How does an antibody hold a surface where aromatic rings lie among charged side chains and exposed backbone? It has to cover the greasy parts while giving the polar groups partners to replace the water they lose. That is the problem posed by this patch of strands and loops on an AMIN-like domain-containing (lipo)protein from Micrococcaceae.

The target sequence: MTNIRTGRHTCFDRMVLDLNGNPAGYSVKYVSELTGIGSGKEVSTTGGARLEILLKAGASPSYNPGATVKTLNYQTFRQQVWLGSFEGQTKVGMSTRARLPMRVFVLSGPDQGSRLVIDVAHYWY

The starting antibody Fv: VH: EVKLQESGAELVKPGASVKLSCKASGYTFTDSVMDWVKQRPGQGLEWIGNIYPGAGDTNYNEKFKNKATLTVDTSSSTAYMQLSSLTSDDSAVYYCARYKFRFIGPNIALEIFWGQGTSVTVSS VL: DIVMTQSQKFMSTSVGDRVSITCKASQNIENELSWYQQKPGKSPKPLIYWASNRHTGVPDRFTGSRSGTDFTLTISNVQSEDLADYFCEQYDSYPVTFGAGTKLELK

The predicted pose of the binder on its target:
């Protein structure tokens, strides 16, 4: 994993994890609390719901997550949370306004890399 | 069946304001976003903004943020757009459009329905 | 703002022909594009959403495709009722923007 990006779209908010190759595996699910990958300690967040993103790929040695908690004033996304990289796995959190519909998929590229995409809708349907 | 009934044609003086209405039926008013679009004769379409009737959240094109005000009345399933400080550049047909988005697994569904348009003519 | 360019203002065709109308985005918009048909004095009619999905009731002769930032609406077996203006709409990011349109005419 080389980068984490977020963007506002008209129908959903998008989070992208940039990867050097295809991921060995990933899990994206709503959880009651976000916990550090090694420590297991809860990281407190705003918002009514929390997505856990677990990626079976380590963070690049050159990747700098910056602040542990980054506040987003998006329609749905509230706080992006760095939960760590340990033993070839990376854990990231995203708190949201509410438990809203989401989708997860992988796009190929650029080059030999891939992009894990997480979209969360703005409202219930 | 989805219906968007827009208010009748308007002939207004420069400097005045006008409030256009868009009455929705045939769907749950709060499950969709309502967009407003401007079309001048022989010109392209310009997006004015939208409103989410359930929460009242709005998004405006910066070009129109000091021209248009979007509101809703959920009890009557009606969306409104007020245009202020009218000039000849505001003479156009104005559309409301209903926009329903949902995920279908890894794909999406999008249902779009446009009203018939309201003609606004600004004349001295 | 994302600019949607339809370089062809109008195209001449004949009934039964195959015609392709193009729309180019000024940046990557993924598949977040719709195509509309508009006839004089009428409101826009949605044809295609999400670059390639037909709206309900749209005939199979209308197809949408994407190559990078280039989007194409193809009309196979053109019918007389297909003579209209066609334009694209992007909804990747605000503000929502439209192409200027391409008028399809009979030869």
């Amino acid at each position: 994993m080389t980068n984490i990006r977020t963007g506002r779209h008209t129908c959903f908010d998008r989070m992208v994890l940039d990867l050097n190759g295809n991921p060995a595996g990933y899990s994206v699910k709503y959880v009651s609390e976000l916990t550090g990958i090694g420590s297991g300690k809860e990281v407190s967040t705003t918002g009514g719901a929390r997505l856990e993103i677990l990626l079976k790929a380590g963070a690049s040695p050159s990747y700098n997550p910056g602040a542990t908690v980054k506040t987003l004033n998006y329609q749905t996304f509230r706080q992006q949370v760095w939960l760590g990289s340990f033993e070839g796995q990376t854990k990231v959190g995203m708190s949201t306004r509410a438990r809203l519909p989401m989708r997860v998929f992988v796009l190929s590229g650029p080059d030999q890399g891939s992009r894990l995409v997480i979209d969360v809708a703005h409202y219930w349907y | 069946e989805v219906k968007l009934q827009e208010s009748g044609a308007e002939l207004v003086k420069p400097g005045a304001s006008v409030k256009l209405s868009c009455k929705a039926s045939g769907y749950t008013f709060t499950d969709s976003v309502m967009d407003w679009v401007k079309q001048r004769p022989g010109q392209g379409l310009e997006w004015i903004g939208n409103i989410y009737p359930g929460a009242g959240d709005t998004n405006y094109n910066e070009k129109f943020k000091n021209k248009a005000t979007l509101t809703v009345d959920t009890s009557s399933s009606t969306a409104y757009m007020q245009l202020s400080s009218l000039t000849s550049d505001d003479s156009a047909v104005y559309y409301c459009a209903r926009y329903k988005f949902r995920f279908i697994g890894p794909n999406i569904a999008l249902e779009i329905f446009w009203g018939q348009g309201t003609s606004v003519t600004v004349s001295s | 703002d994302i600019v949607m360019t339809q370089s062809q203002k109008f195209m001449s065709t004949s009934v039964g022909d195959r015609v392709s109308i193009t729309c180019k985005a000024s940046q990557n918009i993924e598949n977040e594009l719709s195509w509309y048909q508009q006839k004089p004095g009428k409101s826009p009619k949605p044809l295609i959403y999400w670059a390639s999905n037909r709206h309900t009731g749209v005939p199979d002769r209308f197809t949408g495709s994407r190559s990078g930032t280039d989007f194409t609406l193809t009309i196979s077996n053109v019918q007389s009722e297909d003579l209209a203006d066609y334009f694209c709409e992007q909804y990747d990011s605000y503000p929502v923007t439209f192409g200027a349109g391409t008028k399809l005419e009979l030869k």

Numbering runs sequentially along each chain. Antibody residues are marked heavy or light, and all others belong to the target. Every structure and every effect on binding here is computed, not measured. Each round alters the incumbent, the best design so far, and is judged against it.

Q: Does changing heavy tyrosine 99 to phenylalanine leave the antibody binding better or worse than the starting design?

A: Better, by prediction, and it becomes the incumbent. The tyrosine, in CDR-H3, has no lasting contact with the target, whereas phenylalanine grazes Cys11. Shedding the hydroxyl may let the ring settle beside that nonpolar side chain, though so faint a contact is thin evidence.

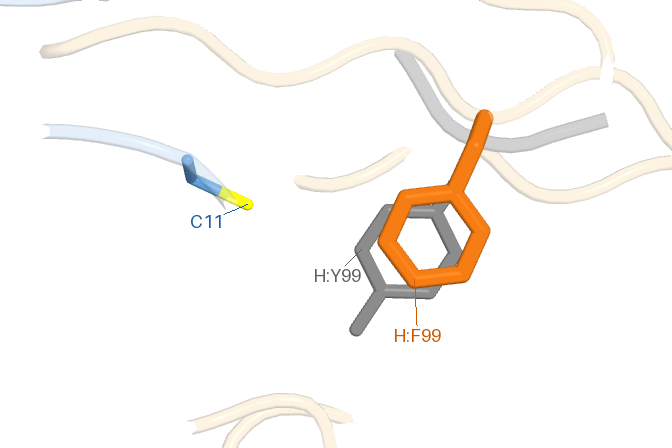
Heavy tyrosine 99 to phenylalanine beside Cys11, with the old side chain gray, the new one orange and the target blue. Each close-up shows one of several predicted models, with close polar atoms joined by dashes; the description keeps to bonds found in a majority of the models.

Q: Gain, loss or no change from heavy valine 33 to histidine together with heavy arginine 102 to aspartate?

A: A predicted gain, and both carry forward. In CDR-H1, valine makes no steady contact, but histidine lies against Tyr125 and hydrogen-bonds to it. In CDR-H3, aspartate only brushes Tyr125, where arginine packed. Heavy Tyr52 and heavy Phe101 now close on Tyr125 too, while heavy Tyr52 leaves His122 and heavy Phe103 loses a backbone hydrogen bond to Tyr125. Gathering rings around this tyrosine plausibly pays, but neither substitution can take the credit alone.

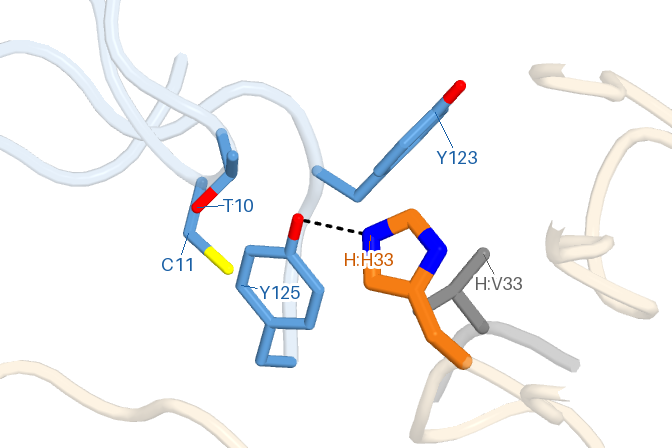
Heavy valine 33 to histidine, with Thr10, Cys11, Tyr123 and Tyr125.

Q: Is light aspartate 92 to asparagine expected to increase affinity?

A: Yes, an increase is expected, and the substitution joins the incumbent. This CDR-L3 residue keeps its backbone-to-backbone hydrogen bond with Thr10 and gives up a hydrogen bond to His9. The contacts therefore do not explain the gain; a neutral amide may simply cost less to bury than a carboxylate.

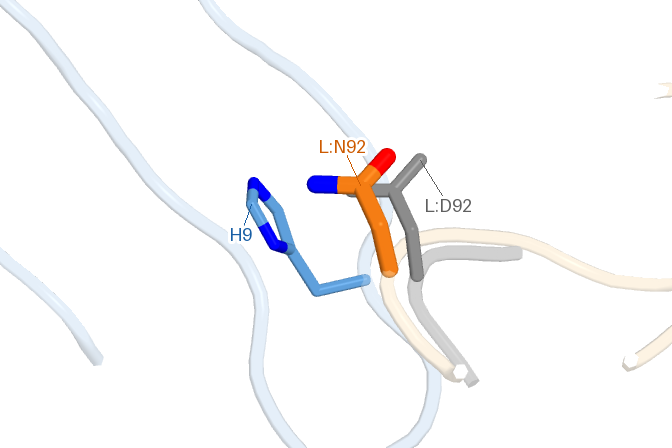
Light aspartate 92 to asparagine, with His9.

Q: Does light valine 96 to leucine hurt binding?

A: No, predicted binding is essentially unchanged, so the incumbent keeps valine. Leucine's extra carbon brings this CDR-L3 position just within reach of Thr10, apparently too glancing a touch to matter.

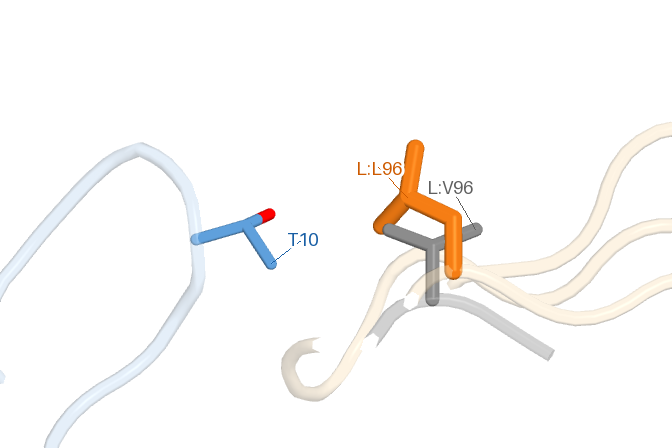
Light valine 96 to leucine, with Thr10.

Q: Is it fair to say that heavy phenylalanine 103 to tryptophan outperforms the incumbent?

A: No, it underperforms in the prediction, and phenylalanine stays. From CDR-H3, that ring nestles against Phe12, Pro101, Met102, Arg103, Asp119, Val120 and Ala121. Tryptophan keeps most of these but loses Val120. Heavy Phe99 also leaves Cys11, and heavy Pro106 loses its backbone hydrogen bond to Arg103, although light Glu30 gains a salt bridge to Arg14. The larger ring probably fits only by unsettling its loop.

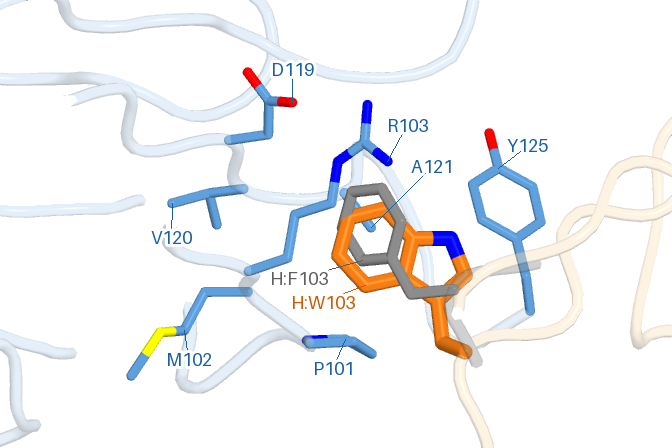
Heavy phenylalanine 103 to tryptophan, among Pro101, Met102, Arg103, Asp119, Val120 and Ala121.

Q: Is the variant with heavy tyrosine 52 to asparagine predicted to be the better binder?

A: No, it is predicted to be far worse and is dropped. The CDR-H2 tyrosine spans Tyr123 and Tyr125, while asparagine reaches only Tyr123. Heavy His33 stops packing against Tyr125, and heavy Asp57 against Tyr123. The light Glu30 salt bridge to Arg14 appears again without rescuing the design. A small amide seems unable to hold this aromatic cluster together.

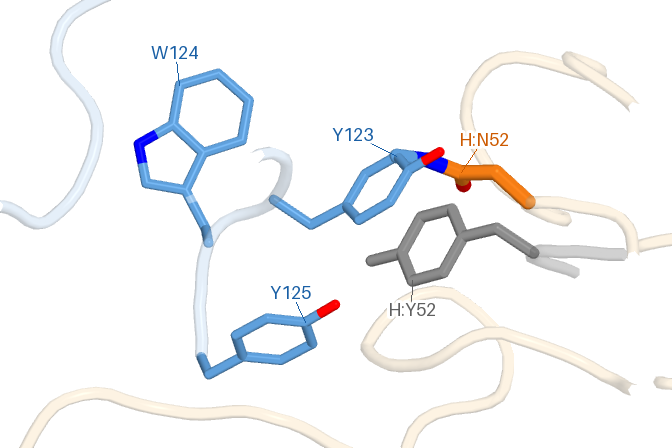
Heavy tyrosine 52 to asparagine, with Tyr123, Trp124 and Tyr125.

Q: Taken together, do light tyrosine 91 to arginine and light asparagine 92 to glutamate leave binding better or worse?

A: Far worse, as modelled, and neither is kept. In the incumbent, both CDR-L3 residues hydrogen-bond to Thr10 through their backbones. The variant cannot be placed reliably on the target, so its contacts are unknown. Long, charged side chains might distort the loop, but we cannot divide the blame.

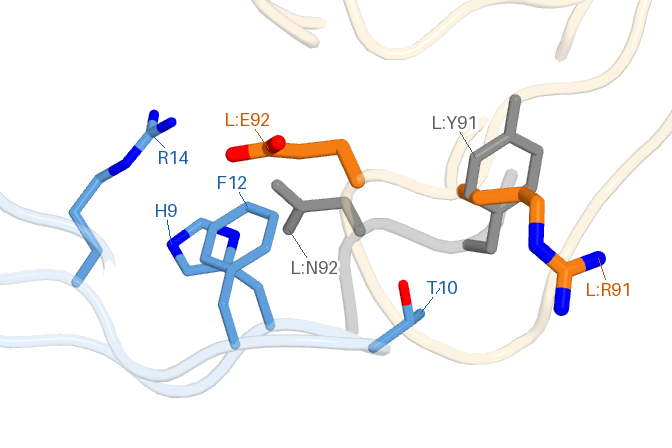
Light tyrosine 91 to arginine and light asparagine 92 to glutamate, with His9, Thr10, Phe12 and Arg14.

Q: Gain, loss or no change from heavy aspartate 31 to tryptophan?

A: No change is predicted, and the incumbent stands. Aspartate in CDR-H1 skims Tyr125, and tryptophan rests against it more fully. Perhaps Tyr125 is already so well covered that another ring adds little.

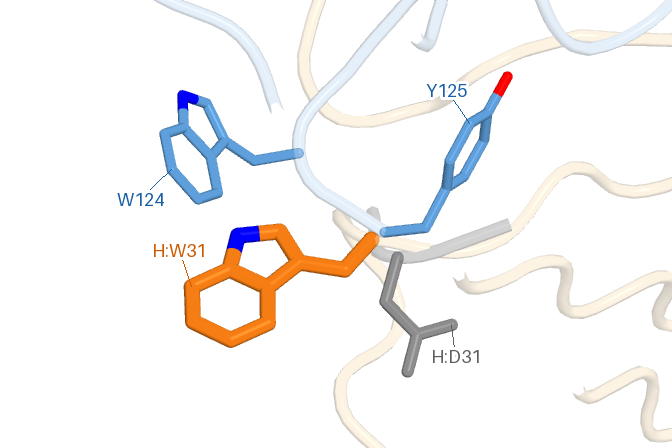
Heavy aspartate 31 to tryptophan, with Trp124 and Tyr125.

Q: Should we expect higher affinity from heavy lysine 100 to phenylalanine combined with heavy phenylalanine 103 to valine?

A: No, a large decrease is expected, and both are discarded. In the incumbent's CDR-H3, the lysine hydrogen-bonds to the backbone of Tyr125, and the phenylalanine fills the patch around Val120. No trustworthy arrangement emerges for the variant. Chemically, a phenyl ring cannot replace lysine as a hydrogen-bond donor, and valine covers much less surface than phenylalanine, so either substitution could be responsible.

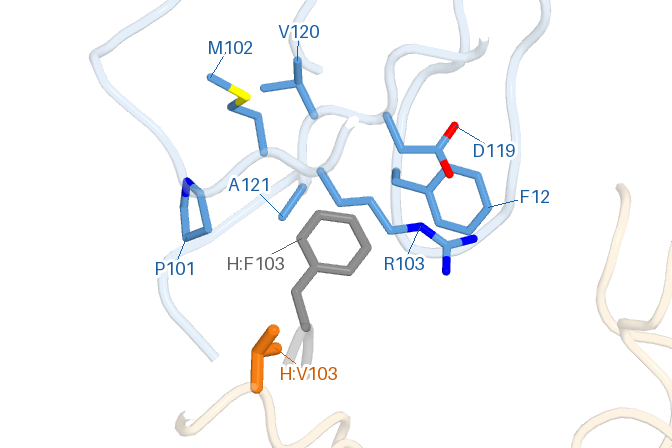
Heavy phenylalanine 103 to valine, laid onto the incumbent's pose, with Phe12, Pro101 to Arg103 and Asp119 to Ala121.

Q: Does heavy tyrosine 52 to alanine hurt binding?

A: Yes, it badly hurts predicted binding, so tyrosine remains. Alanine still meets Tyr123 but misses Tyr125. Heavy His33 loses both its packing and its hydrogen bond to Tyr125, and heavy Asp57 no longer lies against Tyr123, while light Glu30 again pairs with Arg14. Polar and nonpolar replacements fare alike, which points to the missing tyrosine ring as the cause.

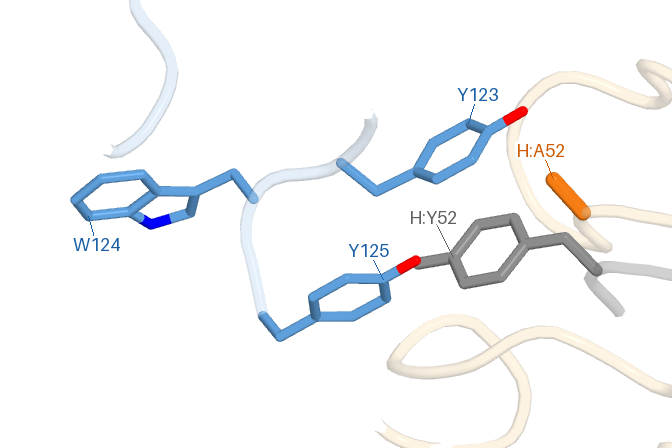
Heavy tyrosine 52 to alanine, with Tyr123, Trp124 and Tyr125.

Q: Can we say that heavy aspartate 57 to asparagine plus light tyrosine 91 to tryptophan outperforms the incumbent?

A: No, it is computed to underperform by a wide margin, and neither carries forward. In CDR-H2, asparagine preserves the hydrogen bond and packing with Tyr123 but loses the bond to Gln75. The tryptophan retains the backbone bond to Thr10. Tyr125 loses its hydrogen bond to heavy His33 and its contact with heavy Tyr52, and the light Glu30 salt bridge returns. A looser hold on Tyr125 may contribute, though this round cannot tell us which substitution causes it.

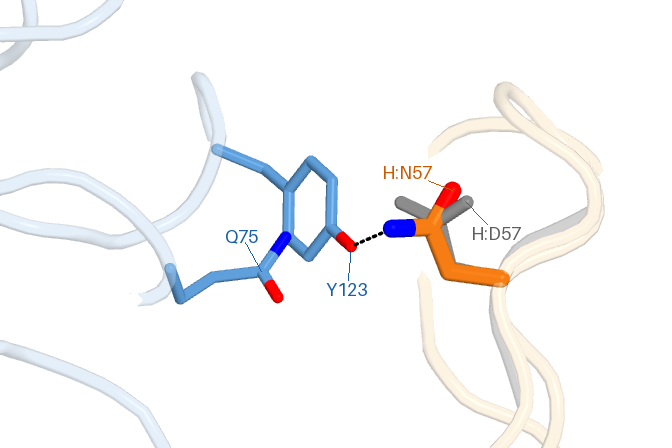
Heavy aspartate 57 to asparagine, with Gln75 and Tyr123.

Q: Is light tyrosine 91 to histidine predicted to give the better binder?

A: No, it is predicted to be far worse, and tyrosine is retained. The backbone hydrogen bond to Thr10 survives, so the contacts leave the loss unexplained. Every variant replacing this tyrosine has fared very poorly, with only this one testing it alone. Its side chain may brace the antibody's own loops.

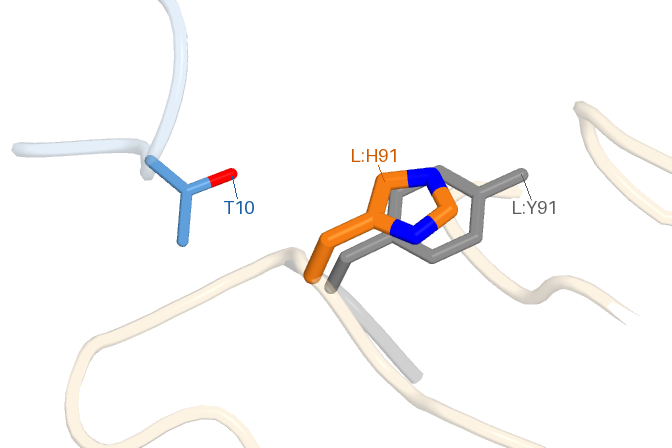
Light tyrosine 91 to histidine, with Thr10.

Q: Does heavy serine 32 to threonine leave binding better or worse?

A: Worse, by prediction, so serine stays. Serine in CDR-H1 lightly touches Tyr125, and threonine has no steady contact. That small difference hardly accounts for the result; the added methyl group may crowd the loop beside heavy His33.

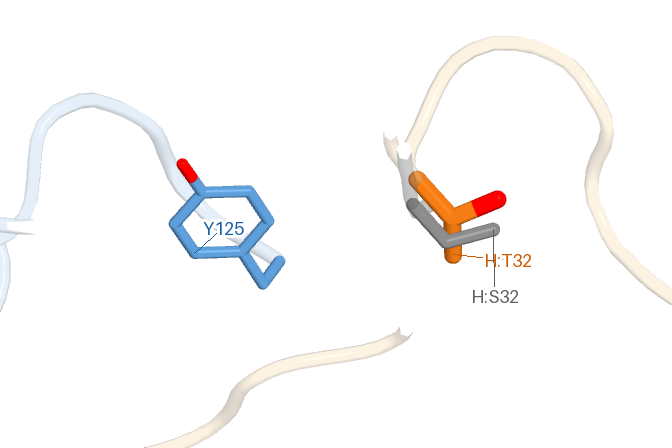
Heavy serine 32 to threonine, with Tyr125.

Q: Gain, loss or no change from heavy isoleucine 108 to valine?

A: No change in modelled binding, and the incumbent keeps isoleucine. That CDR-H3 side chain leans on Arg103, which the shorter valine scarcely reaches. This contact appears to contribute little.

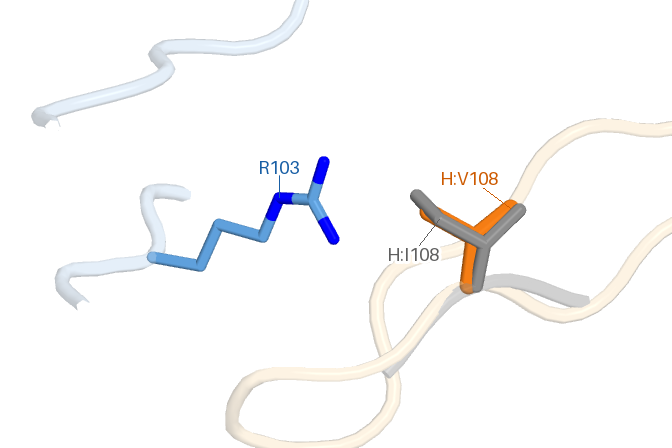
Heavy isoleucine 108 to valine, with Arg103.

The best design overall comes from the third round. It carries heavy tyrosine 99 to phenylalanine, heavy valine 33 to histidine, heavy arginine 102 to aspartate and light aspartate 92 to asparagine. It is predicted to bind far better than the start, with a confidently modelled interface.

Its sequence: VH: EVKLQESGAELVKPGASVKLSCKASGYTFTDSHMDWVKQRPGQGLEWIGNIYPGAGDTNYNEKFKNKATLTVDTSSSTAYMQLSSLTSDDSAVYYCARFKFDFIGPNIALEIFWGQGTSVTVSS VL: DIVMTQSQKFMSTSVGDRVSITCKASQNIENELSWYQQKPGKSPKPLIYWASNRHTGVPDRFTGSRSGTDFTLTISNVQSEDLADYFCEQYNSYPVTFGAGTKLELK

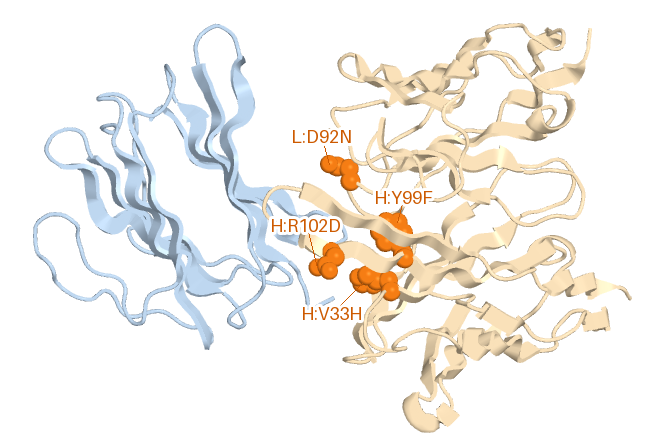
The whole final complex, with the target pale blue, the antibody pale orange and the side chains that differ from the start as orange spheres.

So what does this target want? Around Tyr123 and Tyr125, the predictions favor rings supported by hydrogen bonds: tyrosine at heavy 52, and histidine at heavy 33 accompanied by aspartate at heavy 102. Heavy Asp57 and heavy Lys100 supply polar partners, though neither is tested alone. In the patch around Val120, they favor phenylalanine at heavy 103. Nearby, heavy Phe99, heavy Phe101 and light Trp50 cover Cys11 and Phe12 between them. Along Thr10, where the light chain bonds through its backbone, they still prefer particular side chains: tyrosine at light 91 and neutral asparagine at light 92.

The predictions argue against shrinking heavy 52, enlarging heavy 103, branching heavy 32 or replacing light Tyr91. Extra contact at heavy 31 or light 96 earns nothing evident, and the salt bridge to Arg14 is gained only in variants predicted to bind worse, so a new contact always has to be weighed against those lost with it.